# An antibody Fv against an ArsR family regulator from Aeromicrobium

The target is an ArsR family transcriptional regulator from Aeromicrobium; the sequence shown may be only one domain of it. Proteins of this family typically bind DNA and repress genes.

Target sequence: MELDDAILHALADGGREPQLVAEAVGAPLDDVRARLSILEAAGAVVSVELPSQPPRQQYRLTASAD

The site combines a helix running from about Asp5 to Asp13, the Gly14–Arg16 loop, a second helix carrying Leu20, Glu23 and Ala24, and a strand with Arg60 and Leu61 that leads to Ala63 and Ser64. It is mostly small and greasy, with charges at Asp13, Arg16, Glu23 and Arg60.

The binder is an antibody Fv with a heavy chain (HC) and a light chain (LC), each numbered sequentially from its first residue.

Starting design: VH: QVQLKQSGAELVRPGASVKLSCKASGYTFTFNIANWLKKRPGQGLEWIARIYVNYGLAYYNENFKDKATLTAEKSSSNVYMQLSSLTSEDSAVYFCARRDKDDDDEEGSEYDVWGTGTTVTVSS VL: DIVMTQSQKFMSTSGGDRVSITCKTSQNVHNLLAWFQQKPGQSPKLLIYSASTRATGVSDRFTGSGSGTEFIFTISYAQSEDLADYFCHQSFKVLKTFGAGTKLELK

Backbone model:
């Protein structure tokens, strides 16, 4: 399974911070961050800043398109 | 209210293939993701695979990658699972299930909409 | 694979008592643990998700607790309609796994 596909399936269960995505798919955090950036640029995921201290970034699947 | 209608019971011979269907009705799901699961008497439920209907992208449990193939038909709101090379171990009830909730900030939201199941019996 | 262990296969109730079912996971699943109910001939029904959140329309008699690798599902006072199979499910890993179930029986 390609890393991008695994990331998308991990996010199908709800939005996650990059560390938790990496843990869920069993891949290095740096690799996951790089793919998340590419998937976001392609419109497959979106990032949301969580209200925490310090602020944390969560990724989610983009809501389904028509 | 969202409903998942599954195809009817199947009685098949060893070595054959069968194609099960699951049709969604009601509101369009936000993520449009369907899951297939297997239940045998006396055993726990097993997750087989899921498919993102909009992309046709499927992810398989390794134990089922040579057994099951998921496809989707966007125009009819159907998801299919083909089971190949059937043996008695494939005799089971097969469920389709989907996530109904749109709220992504509720982590772990899962199969809250289920089909009624399709019984497959592989007779020797 | 994350192994989900429900140590009690059967539990009995005389009605009105408190029932607790445990689920242990072989790896940390954080709070991504759900509980399902299944009655004979029926589809599974989601009761609890995210370890402790009740699904819509689920009685407040059903509660869940725990995190990480140890989780507890509790029925505060068991009724005859609660006779069913109960199983845990983890959705943390992409490969989803289920416990083998605990059957609640009436004496």
């Amino acid at each position: 399974m390609e890393l991008d596909d695994a990331i998308l399936h991990a996010l199908a269960d709800g939005g996650r911070e990059p560390q938790l995505v990496a843990e869920a798919v069993g891949a290095p955090l740096d690799d996951v961050r790089a793919r998340l950036s590419i998937l976001e640029a392609a419109g497959a995921v979106v990032s949301v800043e969580l209200p925490s201290q310090p602020p944390r970034q969560q990724y989610r699947l983009t809501a389904s398109a028509d | 209210q969202v409903q998942l209608k599954q195809s009817g019971a199947e009685l098949v011979r060893p070595g054959a293939s069968v194609k099960l269907s699951c049709k969604a009705s009601g509101y369009t799901f936000t993520f449009n993701i369907a899951n297939w699961l297997k239940k045998r008497p006396g055993q726990g439920l097993e997750w087989i695979a899921r498919i993102y209907v909009n992309y046709g992208l499927a992810y398989y449990n390794e134990n089922f990658k040579d057994k099951a193939t998921l496809t989707a038909e966007k125009s009819s709101s159907n998801v299919y699972m083909q089971l190949s090379s059937l043996t008695s171990e494939d005799s089971a009830v097969y469920f389709c299930a989907r996530r109904d909730k749109d709220d992504d900030d509720e982590e772990g939201s899962e199969y809250d909409v289920w089909g009624t199941g399709t019984t497959v019996t592989v007779s020797s | 694979d994350i192994v989900m262990t429900q140590s009690q296969k059967f539990m009995s109730t005389s009605g009105g008592d408190r029932v607790s079912i445990t689920c242990k996971t072989s790896q940390n699943v954080h709070n991504l643990l759900a509980w399902f109910q299944q009655k004979p001939g029926q589809s599974p029904k989601l009761l609890i998700y995210s370890a402790s959140t009740r699904a819509t329309g689920v009685s407040d008699r059903f509660t869940g607790s725990g995190s990480g690798t140890e989780f507890i599902f509790t029925i505060s006072y068991a009724q005859s309609e609660d006779l069913a199979d109960y199983f845990c499910h983890q959705s943390f890993k992409v490969l989803k796994t289920f416990g083998a179930g605990t059957k609640l029986e009436l004496k």

In this design, HC Arg50 and LC Lys96 both form salt bridges with target Asp13. HC Tyr52 rests on Leu61, and LC Phe92 sits by Glu23 and Ala24. All structures and effects here come from computation, not measurement, and may not reflect real binding.

Each step tests one or more mutations on the incumbent, the best design so far.

## 1. HC R50T/LC K96N

This step changes HC Arg50 in CDR-H2 to threonine and LC Lys96 in CDR-L3 to asparagine. The pair is predicted to be deleterious, and the starting design remains the incumbent. Arg50 lies against His9, hydrogen-bonds to its backbone and pairs with Asp13, which Lys96 also engages. The variant's modelled interface is too uncertain to read new contacts from. A likely reason is that two neutral side chains leave Asp13 without a positive partner, though the step cannot say which change matters more.

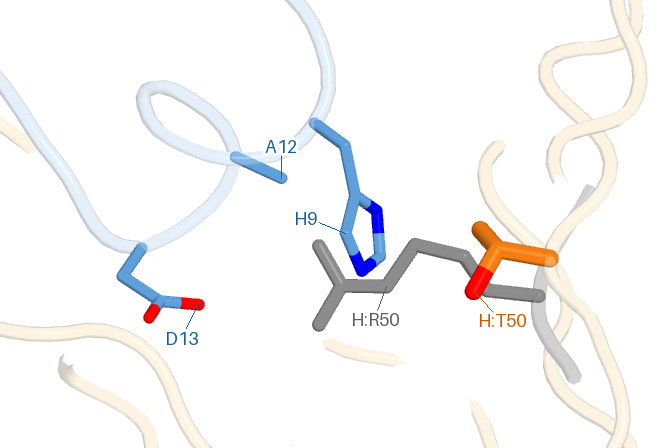
HC R50T near target His9, Ala12 and Asp13, with the old side chain in gray, the new one in orange and target residues in blue. Each close-up shows one of several predicted models, with close polar atoms joined by dashes; some don't hold up in repeat predictions, and the text doesn't count them.

## 2. HC F31L/HC R50L

Here HC Phe31 in CDR-H1 and HC Arg50 both become leucine. The double mutant is expected to be a weaker binder, so the incumbent stays. Phe31 covers Leu61, while Arg50 serves His9 and Asp13. Again the model gives no reliable placement for the new side chains. Leucine cannot form a salt bridge with Asp13, which may explain the loss, but the smaller residue at 31 could contribute too.

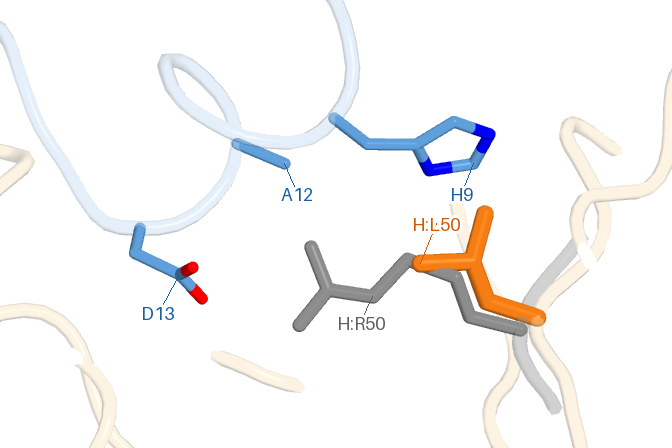
HC R50L laid onto the earlier design's pose, with target His9, Ala12 and Asp13.

## 3. LC K93G

LC Lys93, in CDR-L3, becomes glycine. The mutation is predicted to be neutral, and the incumbent is kept. Lys93 hydrogen-bonds through its side chain to the backbone of Glu23 and lies against Ala24; Gly93 has no lasting contact with the target. The binder also shifts in the model, bringing HC Tyr55 onto Ala63. That new contact may offset what is lost, which would suit a lysine that contributes only modestly.

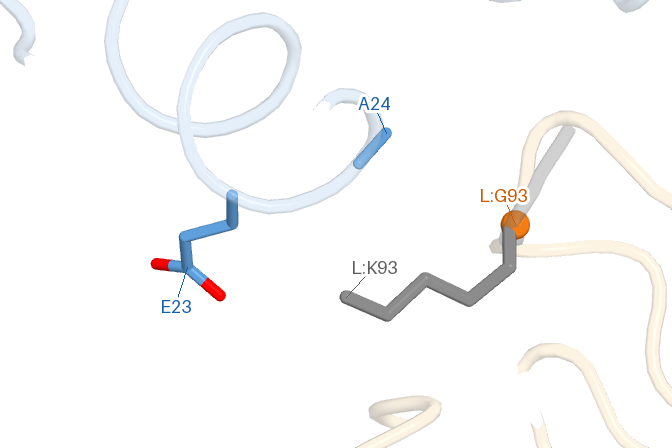
LC K93G beside target Glu23 and Ala24.

## 4. HC D103P

HC Asp103, in CDR-H3, is replaced by proline. Predicted affinity increases, and D103P is carried forward in the new incumbent. Asp103 makes no steady contact with the target, whereas Pro103 comes loosely alongside Ala12, Asp13 and Gly14. Because Asp13 is itself acidic, removing a nearby negative charge probably helps more than these light contacts do.

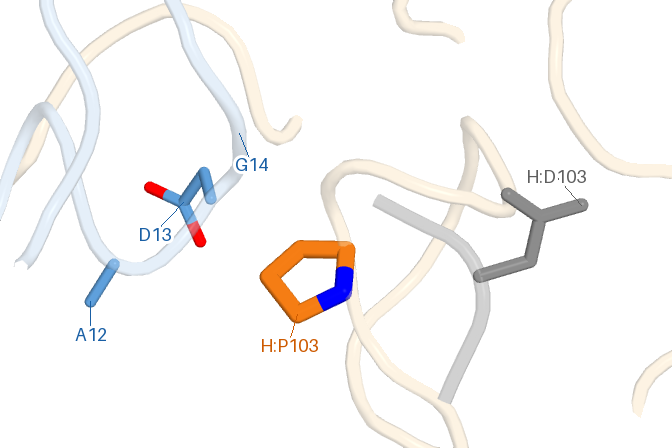
HC D103P near target Ala12, Asp13 and Gly14, with the old binder laid onto the new pose.

## 5. HC Y52L/HC Y55L

Two CDR-H2 tyrosines, HC Tyr52 and HC Tyr55, become leucines. Together they are computed to be highly favorable, a large gain, and both join the incumbent. Tyr52 lies on Leu61; Leu52 instead settles against Leu8, His9 and Ala12 on the first helix. Residue 55 trades slight contact with Ala44 and Thr62 for slight contact with Leu8. Elsewhere, LC Val94 gains a backbone-to-backbone hydrogen bond with Ala24. An aliphatic side chain plausibly suits the greasy surface around Leu8 and Ala12, and Leu52 has the larger share of the new contacts, but the two mutations are not tested apart.

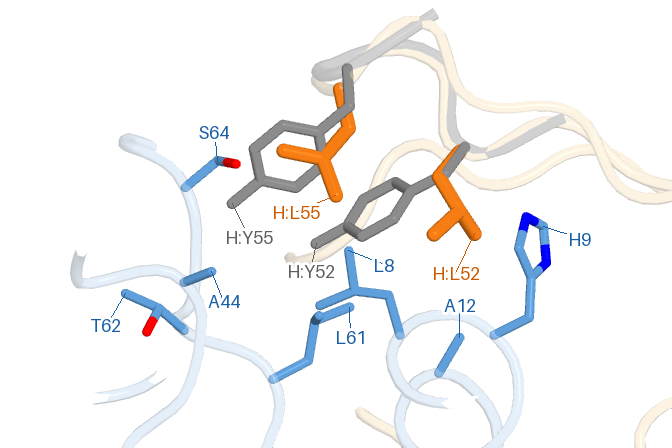
HC Y52L and HC Y55L among target residues including Leu8, His9, Ala12 and Leu61.

## 6. HC D105S/LC F92L

HC Asp105 in CDR-H3 becomes serine, and LC Phe92 in CDR-L3 becomes leucine. The pair is predicted to be beneficial, and both changes are carried forward. Residue 105 has no steady target contact before or after. Phe92 touches Arg16, Leu20, Glu23 and Ala24, while Leu92 keeps only Leu20. The hydrogen bond from the backbone of residue 92 to Arg16 is unchanged. Fewer contacts do not explain a gain, and the step does not show which mutation brings it.

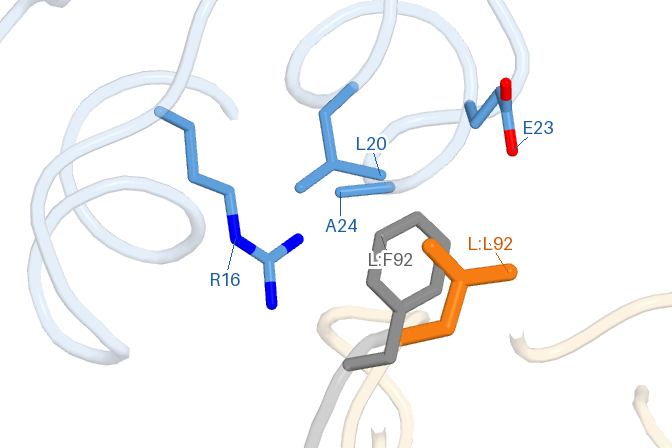
LC F92L with target Arg16, Leu20, Glu23 and Ala24.

## 7. HC R50L/HC P103Y

HC Arg50 becomes leucine, and HC Pro103, introduced in step 4, becomes tyrosine. The combination is computed to be strongly unfavorable, and the incumbent is retained. Leu50 still rests on His9 but loses the hydrogen bonds to it and the salt bridge with Asp13. Tyr103 reaches across Leu11, Gly14, Gly15, Arg60, Leu61 and Ser64, though only lightly. HC Leu52 also leaves Ala12, and HC Asp104 loses its hydrogen bond to the backbone of Gly15. The missing charge at 50 is a plausible cause, but the bulkier residue at 103 may share the blame.

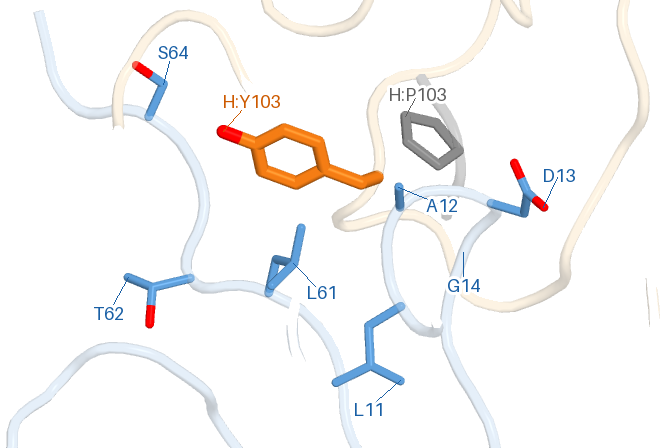
HC P103Y with target residues including Leu11, Asp13, Gly14 and Leu61.

## 8. HC R50Q/HC L57M

HC Arg50 becomes glutamine, and its CDR-H2 neighbor HC Leu57 becomes methionine. This pair is predicted to be neutral, leaving the incumbent in place. Gln50 gives up the salt bridge with Asp13 but still lies on His9, and its side chain still hydrogen-bonds to the His9 backbone. Met57 keeps Asp5, Leu8 and a backbone hydrogen bond to His9, losing only its packing there. Glutamine's polarity may preserve enough of arginine's role, with LC Lys96 still present to face Asp13.

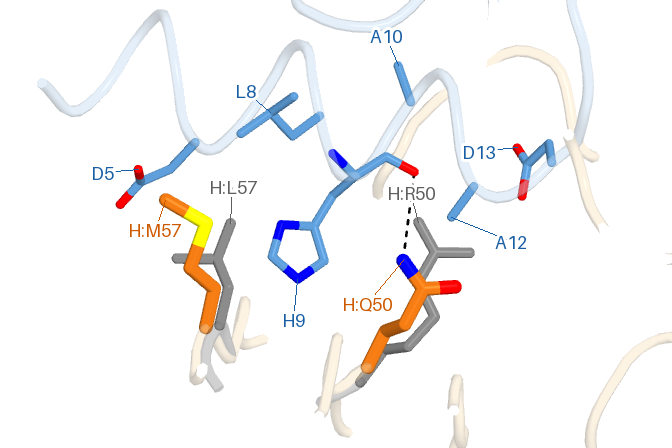
HC R50Q and HC L57M around target residues including Asp5, Leu8, His9 and Asp13.

## 9. HC L55W

HC Leu55, which came in at step 5, becomes tryptophan. No real change in predicted affinity follows, and the incumbent holds. Leu55 makes slight contact with Leu8, whereas Trp55 spreads over Leu8, Ala44, Leu61, Ser64 and Ala65. HC Phe31 and HC Asn54 also gain contacts at Ala63. The contacts alone would suggest an improvement, and they do not explain why none is predicted.

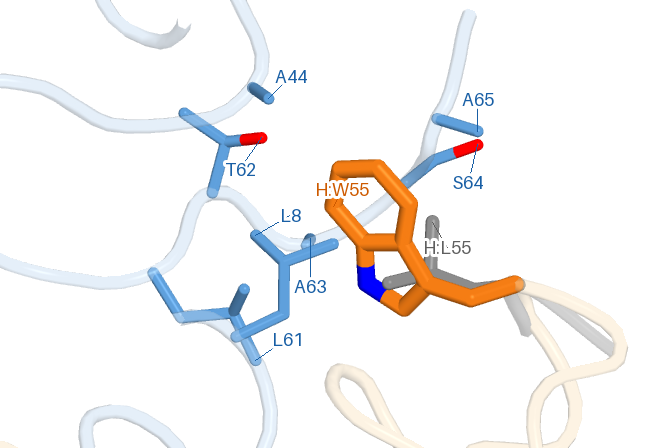
HC L55W among target residues including Leu8, Ala44, Leu61 and Ala65.

## 10. HC F31Y

HC Phe31 gains a hydroxyl group by becoming tyrosine. The mutation is expected to be neutral, so phenylalanine stays. In the incumbent, Phe31 has no steady target contact; Tyr31 lies on Leu61. HC Arg99 gains a hydrogen bond to the backbone of Asp13, while HC Asp104 loses its own to Gly15. These gains and losses may roughly cancel.

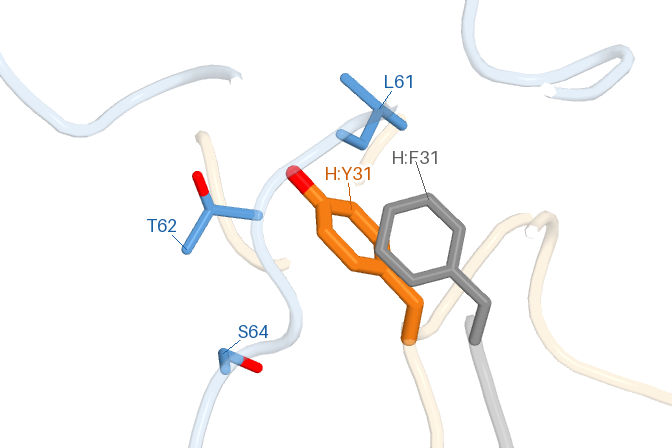
HC F31Y near target Leu61, Thr62 and Ser64.

## 11. HC E110Q

HC Glu110, in CDR-H3, becomes the similarly sized but neutral glutamine. Predicted affinity is about the same, and the incumbent is unchanged. Glu110 sits near Asp13 with the same negative charge; Gln110 rests against Asp13 instead, and HC Arg99 gains hydrogen bonds to the backbones of Ala12 and Asp13. Easing the repulsion looks chemically sensible, but any benefit is apparently too small to register.

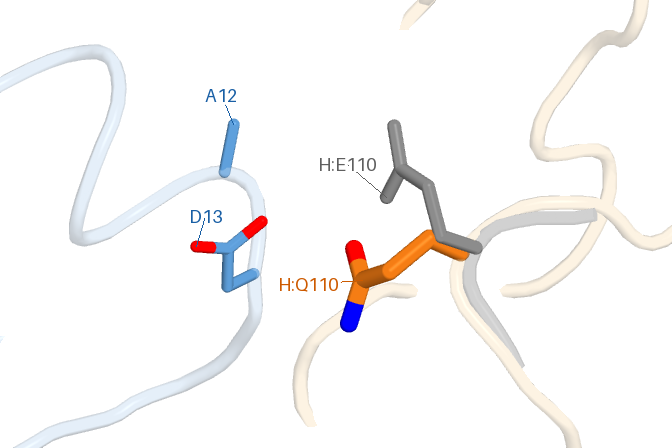
HC E110Q beside target Ala12 and Asp13.

## 12. LC L92V

LC Leu92, from step 6, is shortened to valine. This is predicted to be neutral, and leucine is kept. Val92 moves from Leu20 to Glu23, while the backbone of residue 92 still hydrogen-bonds to Arg16. That unchanged bond may be why the two aliphatic side chains are nearly interchangeable.

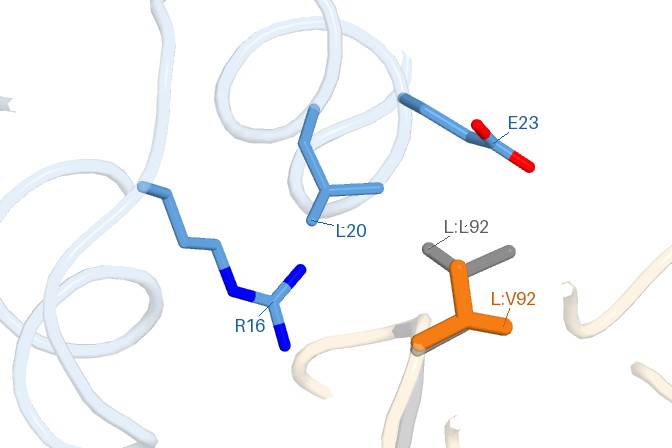
LC L92V with target Arg16, Leu20 and Glu23.

## 13. HC Y59W

HC Tyr59, at the CDR-H2 edge of the site, becomes tryptophan. The computed effect is neutral, and the incumbent carries on. Tyr59 covers Met1, Ala6 and His9. Trp59 keeps Ala6 and His9 but exchanges Met1 for Glu2 and Asp5. Both side chains are large and aromatic, which probably lets either cover this end of the helix.

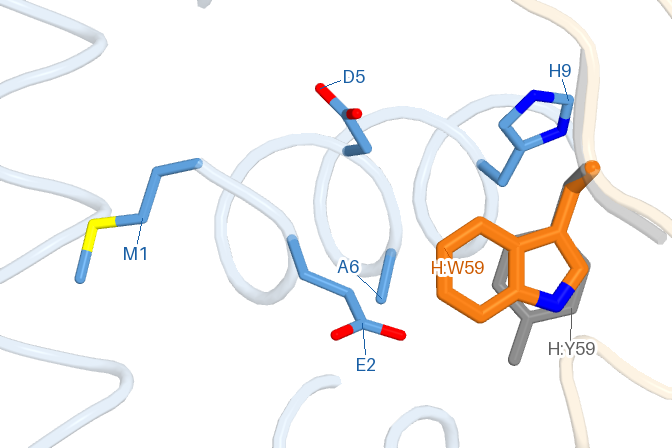
HC Y59W near target Met1, Glu2, Asp5, Ala6 and His9.

## 14. HC I33A/LC K93S

HC Ile33 in CDR-H1 becomes alanine, and LC Lys93 becomes serine. Together they are predicted to be neutral, and neither is adopted. Ile33 only grazes Ala12, and Ala33 has no steady contact. Ser93 loses the hydrogen bond to the Glu23 backbone and keeps light contact with Asp13 and Ala24. Neither original side chain seems to carry much of the predicted binding, in line with step 3 for residue 93.

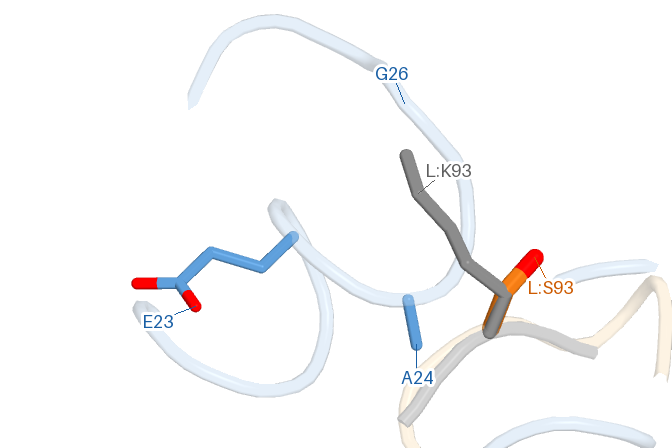
LC K93S near target Glu23, Ala24 and Gly26.

## 15. HC F29N/LC S91G

HC Phe29 in CDR-H1 becomes asparagine, and LC Ser91 in CDR-L3 becomes glycine. The result is another neutral prediction, with the incumbent retained. Residue 29 has no steady target contact in either form. Residue 91 hydrogen-bonds to Arg16 through its backbone, so removing the serine side chain leaves that bond in place.

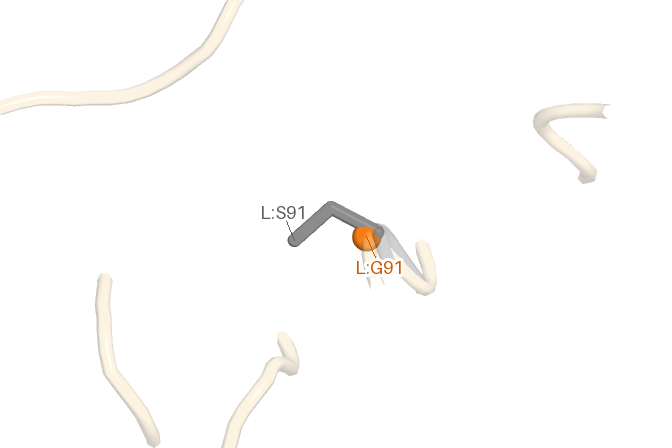
LC S91G, with no target residue close enough to be drawn.

## 16. HC I33V/LC A55H

HC Ile33 becomes valine, and LC Ala55 in CDR-L2 becomes histidine. The pair is computed to be neutral, and the incumbent remains. Val33 stays lightly against Ala12 and also reaches Asp66, while HC Leu52 loses its contact with Ala12. LC residue 55 does not steadily touch the target either way. Valine is only slightly smaller than isoleucine, so a small effect is unsurprising.

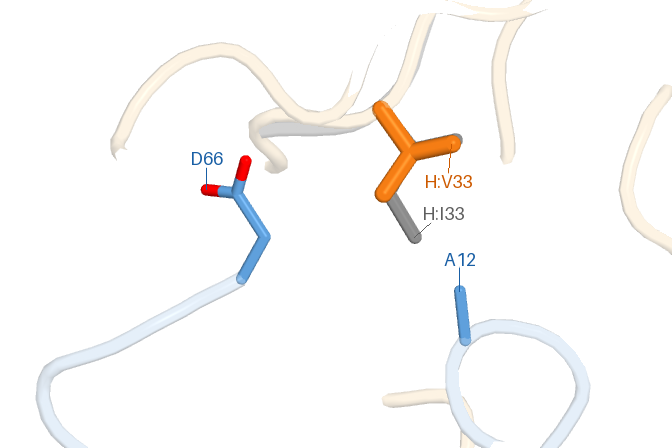
HC I33V near target Ala12 and Asp66.

## 17. HC R50Y/LC L92F

HC Arg50 becomes tyrosine, and LC Leu92 returns to phenylalanine. This pair is predicted to be strongly deleterious, and the incumbent stands. Arg50 pairs with Asp13 and hydrogen-bonds to His9, while Leu92 rests on Leu20. The modelled interface is too unsure to show what replaces these contacts. Tyrosine's lack of positive charge is a likely factor, but the change at 92 cannot be excluded.

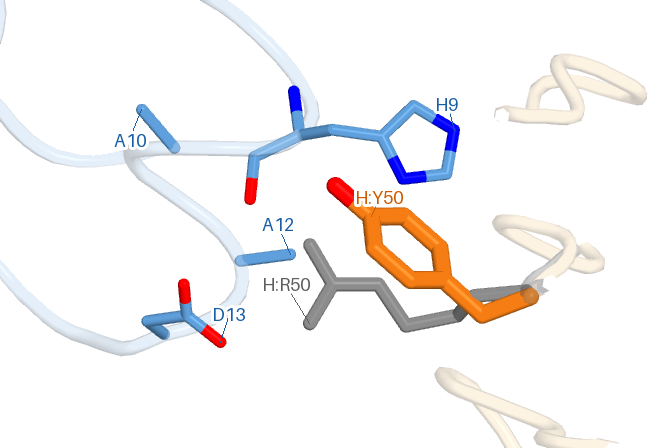
HC R50Y laid onto the earlier design's pose, with target His9, Ala10, Ala12 and Asp13.

## The final design

The best design is the incumbent from step 6. It carries HC D103P, Y52L, Y55L and D105S with LC F92L, and is expected to be a much stronger binder than the start.

Final design: VH: QVQLKQSGAELVRPGASVKLSCKASGYTFTFNIANWLKKRPGQGLEWIARILVNLGLAYYNENFKDKATLTAEKSSSNVYMQLSSLTSEDSAVYFCARRDKDPDSEEGSEYDVWGTGTTVTVSS VL: DIVMTQSQKFMSTSGGDRVSITCKTSQNVHNLLAWFQQKPGQSPKLLIYSASTRATGVSDRFTGSGSGTEFIFTISYAQSEDLADYFCHQSLKVLKTFGAGTKLELK

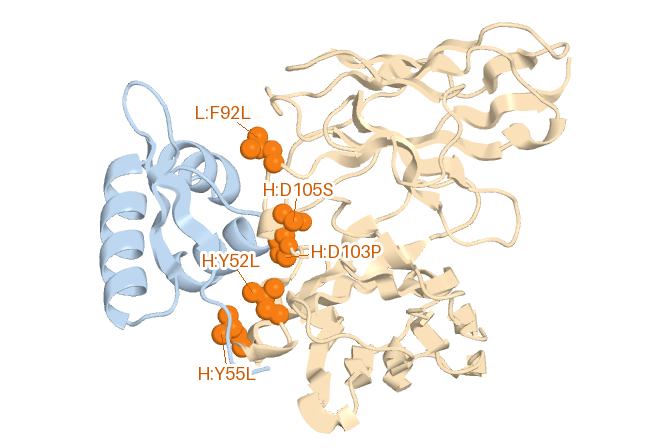
The whole final complex, with the target in pale blue, the binder in pale orange and the side chains that differ from the start as orange spheres.

## What this target wants from a binder

The predictions favor a positive charge facing Asp13. HC Arg50 does this while also holding His9. Threonine, leucine and tyrosine there all appear in weaker designs, though always beside a second mutation; glutamine, paired with L57M, is tolerated. LC Lys96 also pairs with Asp13, but its only replacement is tested together with a change at Arg50.

Against the first helix, the predictions favor an aliphatic side chain at HC 52, where leucine meets Leu8, His9 and Ala12, though its gain is shared with Y55L. HC 57 suits leucine, with methionine tolerated alongside R50Q, and HC 59 accepts either large aromatic tested.

On the light chain, the backbones of residues 91 and 92 hold Arg16. Leucine or valine serves at 92, while phenylalanine appears only in the weaker member of paired comparisons. LC 93 and HC 33 tolerate smaller side chains, so they offer little leverage.

The main things to avoid are losing the positive charge at HC 50 to a greasy side chain and placing an acid at HC 103, near Asp13. Added contact area is a poor guide by itself: tryptophan at HC 55 touches much more of the target with no predicted gain.